The target is a bacterial enzyme with the class I/II aminotransferase fold, a family that depends on pyridoxal phosphate.

Target sequence, possibly a single domain of the enzyme: MARPTRILLADDVALPETLAIYESFSKKRELMIARTRAMGMHLDREPDGTFYCFVSLRDLPEPLTDGMAFFRAALEKKVICVPGRFFDVNPGQRRAPHWSRFRQYVRLSFGPEIAEVERGLDRLEAMIREA

The site combines an exposed stretch of backbone with a hydrophobic patch bordered by basic residues. The binder is a 79-residue minibinder.

Starting sequence: QSLREKLREVIPEFFKALREEGPIPDFSSEDDMEAVMKRFEGSSELISAFRRVLEEDSDAVLFFDESDLVILARVLMQL

Predicted starting complex, target first:
């Protein structure tokens, strides 16, 4: 017996739009993984169905090893990412105010169209080479 | 509706909220006040650059989504 919600979400019926969205994100995910690694970034875990990459900056040229510095430099190249520092939960504030487990990380969500994603990756690559 | 279209609807309110949140924190120590003032100085430059990129550069690449706006506000205020 199918409920109206179940029919709209039925696993045995794939809508063309749903498949197109999935394939578009799969192509962008592969691009992001390959290009970020080629720039010298590291993924602790490959994205698997997620819409972002959480990448380590530890092997980039200084000062780009710092997520805030990376954010500022990327902004100068018209690229906006999310510094990883603020994804660390620090209840009770038992660590120094500037310490973060993810200080050397950024998050790159890849919702933009693939041509826009490529443009952003080209700018980040140039930024890193010029450092 | 694309992320950029959603941002255009909320960008003015986003920057208004940032300015209203930041001008005079209630601090218990002189060291905390100095640290906050340094963060606000840096945030002013970042806020201006971030606003310019979002409002003026149609070719900017946004590697974030709307769920990141709270975190980006903290970045811009260096909280």
């Amino acid at each position: 017996m199918a409920r109206p919600t179940r029919i709209l979400l039925a696993d045995d019926v794939a809508l063309p739009e749903t498949l197109a969205i999935y394939e578009s994100f799969s192509k962008k995910r592969e691009l992001m993984i390959a290009r970020t690694r080629a720039m010298g970034m590291h993924l602790d875990r490959e994205p698997d169905g997620t819409f972002y990459c959480f990448v380590s900056l530890r092997d980039l040229p200084e000062p780009l090893t710092d997520g805030m510095a990376f954010f500022r430099a990327a902004l100068e190249k018209k690229v906006i990412c999310v510094p990883g520092r603020f994804f660390d939960v620090n209840p009770g504030q038992r660590r120094a105010p500037h310490w973060s487990r993810f200080r050397q990380y950024v998050r790159l969500s890849f919702g933009p169209e693939i041509a826009e994603v490529e443009r952003g990756l080209d700018r980040l690559e140039a930024m890193i080479r010029e450092a | 509706q694309s992320l950029r279209e959603k941002l255009r609807e909320v960008i003015p309110e986003f920057f208004k909220a940032l300015r209203e949140e930041g001008p005079i924190p209630d601090f218990s120590s002189e060291d905390d006040m100095e640290a906050v003032m340094k963060r606000f100085e840096g945030s002013s430059e970042l806020i201006s650059a971030f606003r310019r990129v979002l409002e003026e550069d149609s070719d900017a690449v946004l590697f974030f989504d709307e769920s990141d706006l709270v975190i980006l506000a903290r970045v811009l205020m260096q909280l």

At the start, binder loop residues V61 and F63 form backbone hydrogen bonds with target K78, I80 and S109. The binder's third helix rests on target F71, L75 and I80, while its fourth covers target V82 and F86 and forms a salt bridge with target R107.

All structures and outcomes here are computed predictions, and real binding may differ. Each step applies one or more substitutions to the running best, initially the starting binder.

Problem 1. Do S44P, F63L and I71T together compromise recognition of the target?

Solution. No, predicted recognition improves greatly, and all three are carried forward. Binder L63 keeps the backbone bonds to target I80 and S109 and the packing on V79, but gives up the phenylalanine's contacts with target M32, L108, V117 and G120. Binder T71 touches target F86, where isoleucine also reached V82 and F87. Binder position 44 has no lasting contact either way. Smaller side chains may let the backbone seat more comfortably, but no single substitution can be credited.

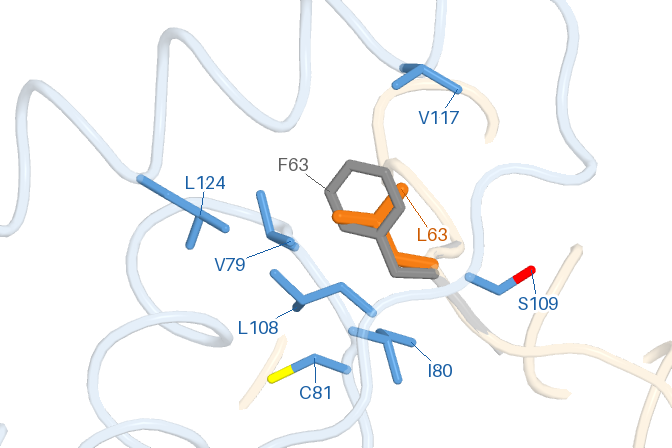
F63L near target V79, I80 and S109, with the old side chain gray, the new one orange and target residues blue. In every panel, a dashed line is a polar contact in that particular model; a bond that most other predictions lack is treated as absent in the text.

Problem 2. Would the L62F, L63I, L79F variant outcompete the running best for the target?

Solution. No, it is predicted to lose badly. Binder leucines 62, 63 and 79 lie against target I80, V79 and L75, respectively, but the variant cannot be placed reliably. Added bulk or branching may disturb the backbone pairing, though there are no trustworthy new contacts to check.

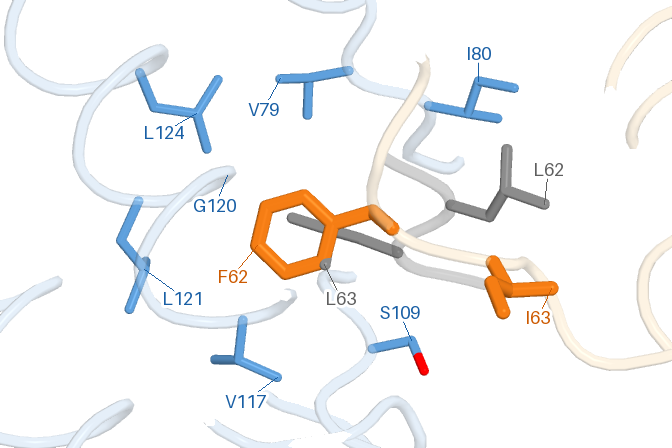
L62F and L63I beside target V79, I80 and S109.

Problem 3. Is the combination R4F, T71Y and R74Q an upgrade over the running best for binding?

Solution. No, it's a predicted downgrade. Binder F4 removes a positive charge near target R72 and rests against both R72 and L75. Binder Y71 extends from target F86 to V82 and F87, and binder Q74 still meets target F86. These look like gains, but binder D59 loses its salt bridge to target K78, and binder L3 and L72 leave target I80, which may outweigh them.

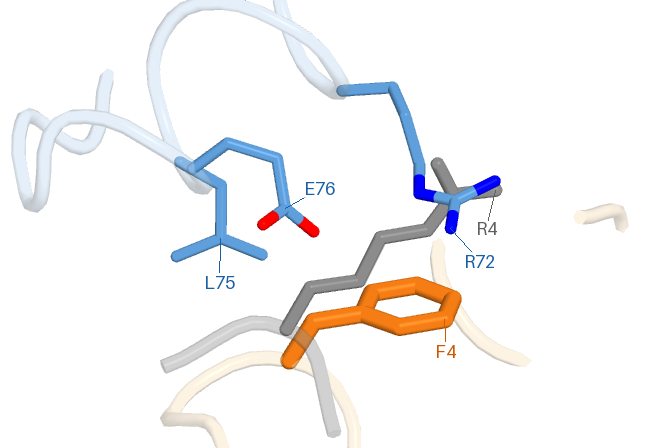
R4F with target R72, L75 and E76.

Problem 4. Classify the effect of A35L on binding to the target as increased, decreased, or unchanged.

Solution. Greatly decreased, in the prediction. Neither alanine nor leucine at this position in the binder's second helix holds a contact with the target, so the interface offers no explanation. The larger side chain might upset the binder's own packing.

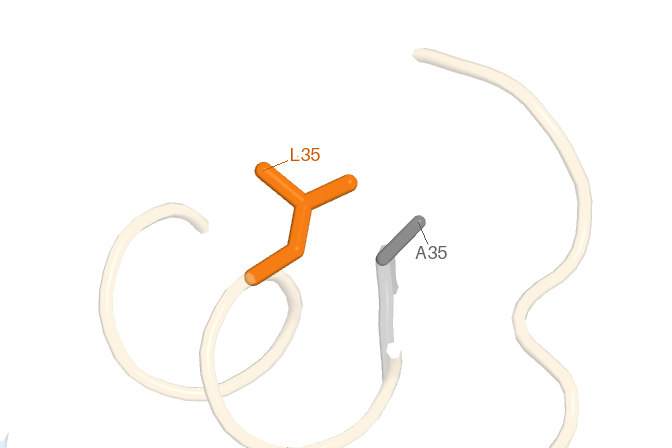
A35L, with the earlier binder overlaid on the new pose and no target residue near enough to draw.

Problem 5. Does L7E compromise recognition of the target?

Solution. Yes, recognition is expected to suffer. L7, in the binder's first helix, grazes target L75 and I80, while glutamate only brushes L75. A carboxylate is probably a poor neighbour for this oily surface, which offers it no hydrogen-bonding side chain.

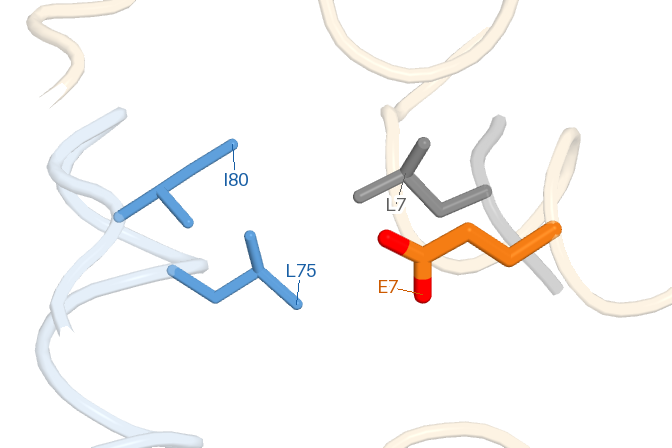
L7E next to target L75 and I80.

Problem 6. Would the K6L, L62V, T71I variant outcompete the running best?

Solution. No, it is expected to lose by a wide margin. Binder position 6 stays off the target. In the binder loop, V62 only skims target I80 and P112, where leucine sat against I80. Binder I71 adds target F87 to its F86 contact, but binder L72 leaves target V82. Looser packing may contribute, although the three substitutions cannot be separated.

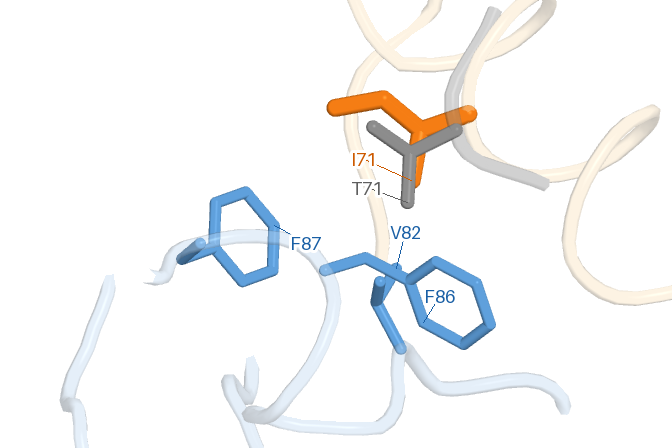
T71I among target V82, F86 and F87.

Problem 7. Are L3M, L54F and L76F together an upgrade for binding?

Solution. No, they are modelled as a downgrade. Binder F54 firms up a faint contact with target I80, and binder F76 reaches target L75 as well as F71. However, binder M3 keeps only target L75, whereas leucine also met K78 and I80. Larger hydrophobic side chains need not make a better overall fit.

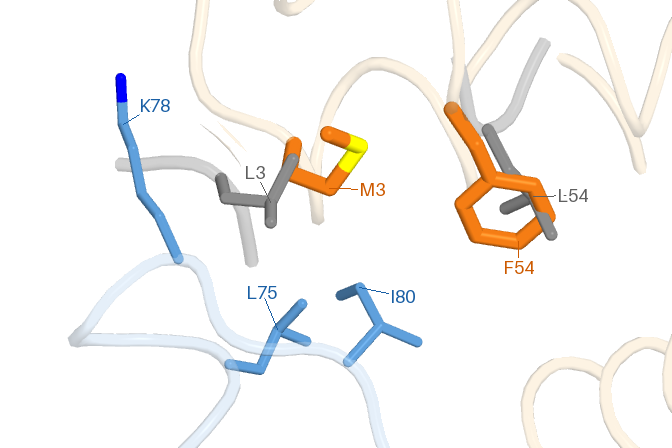
L3M and L54F around target L75, K78 and I80.

Problem 8. Classify the joint effect of L62M, L72P and L79E on binding as increased, decreased, or unchanged.

Solution. Predicted binding is sharply decreased, and no dependable complex emerges. The replaced binder leucines cover target I80, V82 and L75. Proline at 72 could break the binder's fourth helix, and glutamate at 79 would bring charge to a hydrophobic contact, but both explanations are inferences.

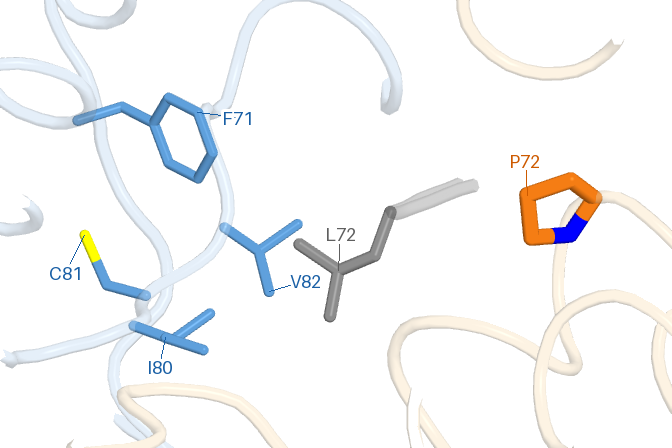
L72P overlaid on the earlier design's pose, with target F71, I80, C81 and V82.

Problem 9. Does M37R compromise recognition of the target?

Solution. No, computed recognition improves, and M37R joins the running best. The methionine, in the binder's second helix, has no stable target contact, whereas arginine lightly touches target F86 and F87. Binder E30 gains a salt bridge to target R85 and binder L7 settles onto target L75 and I80, although binder D59 parts from target K78. The benefit may owe more to these shifts than to the arginine's own light contact.

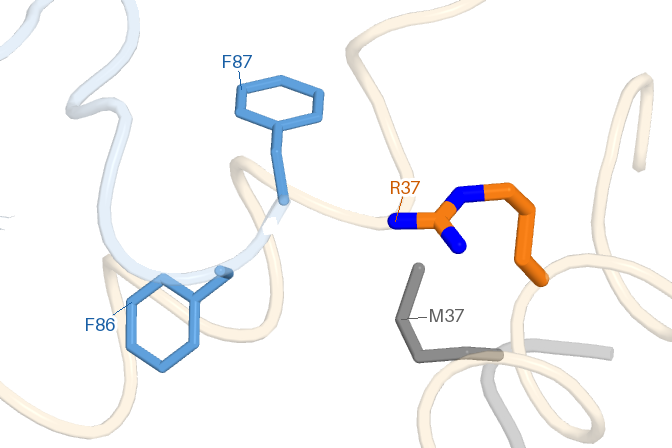
M37R near target F86 and F87, with the earlier binder overlaid on the new pose.

Problem 10. Would the Q78R variant outcompete the running best for the target?

Solution. No, the prediction puts it far behind. Q78, in the binder's fourth helix, makes a hydrogen bond involving the backbone with target R72 and leans on target F86. Arginine loses both and brings a positive charge close to target R85, whose salt bridge to binder E30 disappears. Repulsion is a likely cause.

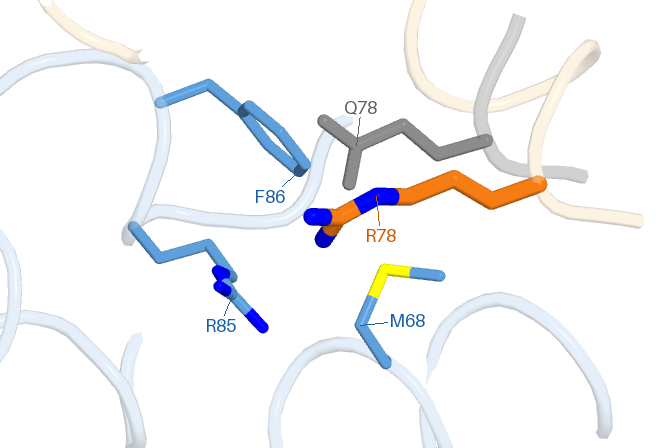
Q78R with target M68, R85 and F86.

Problem 11. Is V75A an upgrade over the running best for binding?

Solution. No, it's a large predicted downgrade. From the binder's fourth helix, V75 nestles among target M68, F71, P83 and F86. Alanine retains the last three but no longer reaches target M68, probably leaving this hydrophobic hollow underfilled.

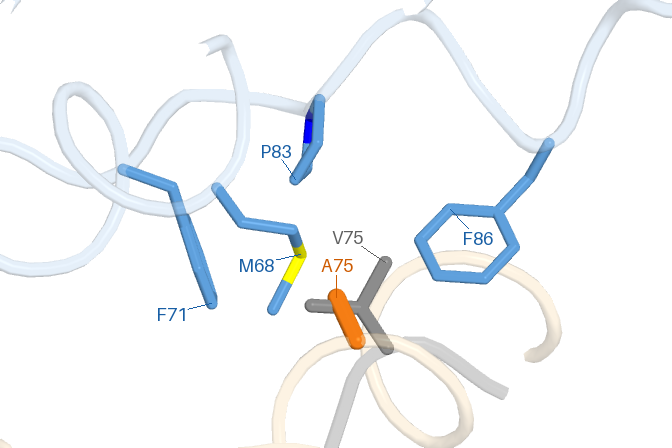
V75A among target M68, F71, P83 and F86.

Problem 12. Classify the effect of L62H on binding as increased, decreased, or unchanged.

Solution. About unchanged, as modelled, so the running best keeps leucine. Binder L62 lies against target I80, while histidine makes glancing contacts with target I80, P112 and E116. Close packing by this loop side chain seems dispensable, which cautions against blaming position 62 alone in the earlier combined steps.

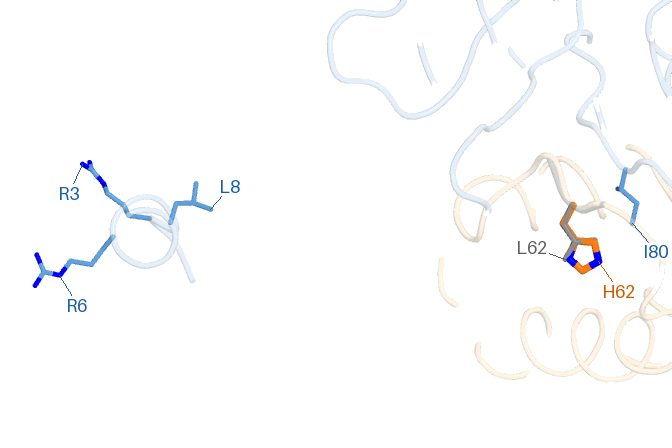
L62H with target R3, R6, L8 and I80.

Problem 13. Does D57W compromise recognition of the target?

Solution. Yes, predicted recognition is severely compromised. Binder loop residue D57 forms a salt bridge with target K78, and tryptophan finds no lasting contact in its place. The binder's first helix also loses contacts with target L75 and I80. The charge pair plausibly helps to position this side of the interface.

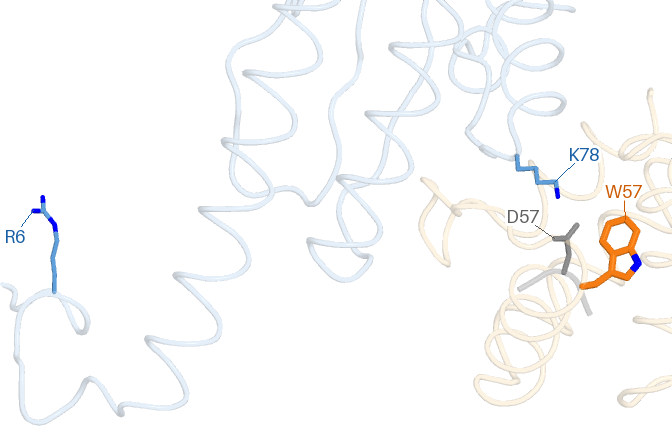
D57W beside target R6 and K78.

Problem 14. Would the A60L, S67E, R74Y variant outcompete the running best?

Solution. No, it is expected to lose heavily. Binder L60 presses on target K78 and I80, where alanine made only faint contacts. Binder E67 turns a hydrogen bond with target R107 into a salt bridge. However, binder Y74 loses the arginine's contact with target F86, and binder L3 and L7 come off target I80. Any of the three substitutions could be responsible.

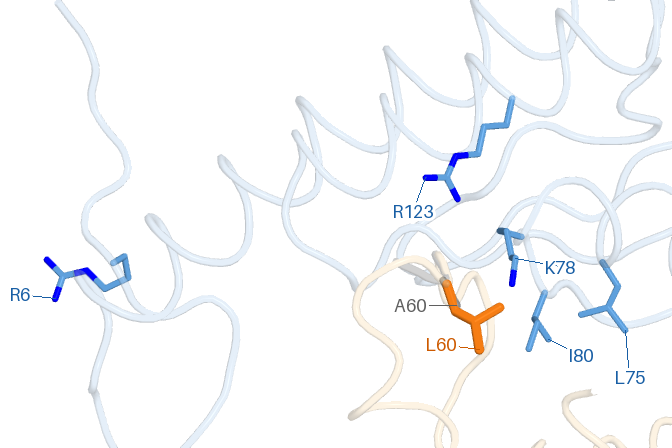
A60L near target L75, K78, I80 and R123.

Problem 15. Is S67E alone an upgrade for binding?

Solution. No, it's a steep downgrade in the prediction. This position in the binder's fourth helix again trades its hydrogen bond to target R107 for a salt bridge, while binder E30 loses target R85. Binder D65 and D68 already pair with target R107, so another carboxylate may crowd them. S67E could therefore account for the previous step's loss, though its two companions remain untested alone.

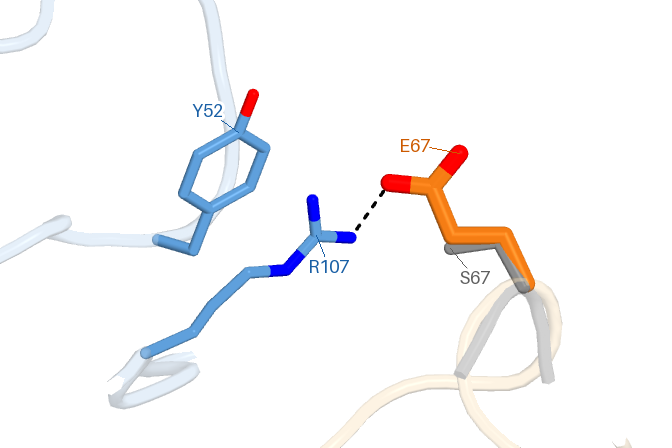
S67E with target Y52 and R107.

Problem 16. Classify the effect of E66L on binding as increased, decreased, or unchanged.

Solution. Strongly decreased, as computed. Neither side chain, near the start of the binder's fourth helix, keeps a contact with the target, so direct interactions do not explain the result. Binder L7, E30 and L54 lose target L75, R85 and I80, respectively, suggesting an indirect shift in how the binder sits.

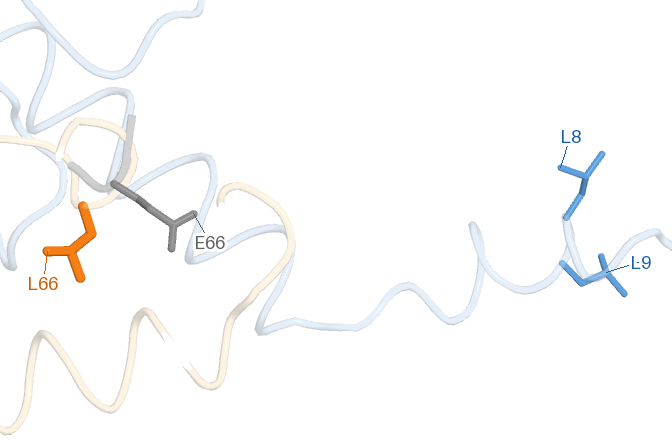
E66L with target L8 and L9.

Problem 17. Do L54N, V61I and D68E together compromise recognition?

Solution. Yes, modelled recognition is much poorer. Binder N54 gives up the leucine's hydrophobic contact with target I80. Binder I61 preserves the backbone bonds to target K78 and I80 but exchanges target R119 for V79 and R123. Binder E68 keeps the salt bridge to target R107 and adds target F87, while binder S67 loses its bond to that arginine. The polar residue at 54 is a reasonable suspect, but it is not isolated.

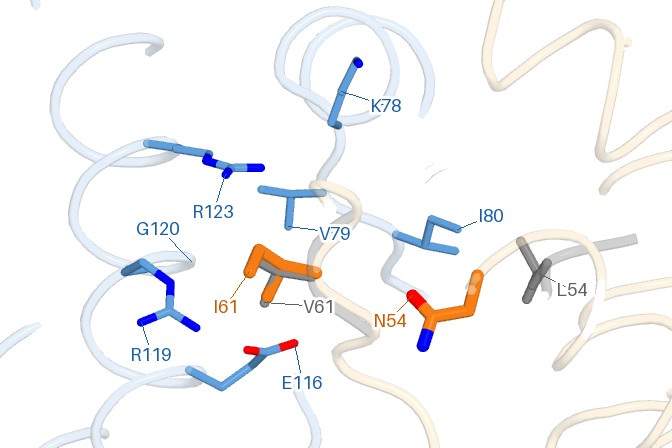
V61I and L54N with target K78, V79, I80, E116 and R123.

The best design overall comes from step 9. It carries S44P, F63L, I71T and M37R, and is predicted to bind far better than the start, with a confidently modelled interface.

Final sequence: QSLREKLREVIPEFFKALREEGPIPDFSSEDDMEAVRKRFEGSPELISAFRRVLEEDSDAVLLFDESDLVTLARVLMQL

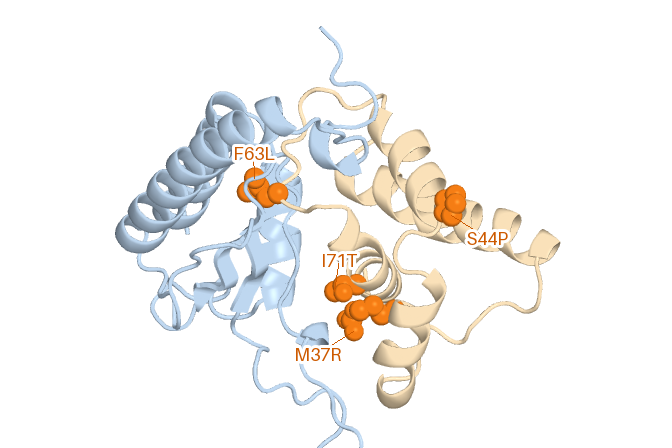
The whole final complex, with the target pale blue, the binder pale orange and side chains that differ from the start as orange spheres.

The predictions favor a binder loop whose V61 and L63 pair their backbone with target K78, I80 and S109. Around it, they favor leucines at binder positions 3, 7 and 54 over the target's L75 and I80 patch, and valine rather than alanine at binder 75, between target M68, F71, P83 and F86. The target's basic rim is best met by specific partners: binder D57 for target K78, D59 for target R123, E30 for target R85, and D65, S67 and D68 for target R107. Arginine is preferred to methionine at binder 37, and binder 62 tolerates histidine.

The predictions disfavor an acid at binder 7 or 67, a positive charge at binder 78 beside target R85, and tryptophan in place of binder D57. They also disfavor leucine at binder 35 or 66, even though neither position holds a contact with the target.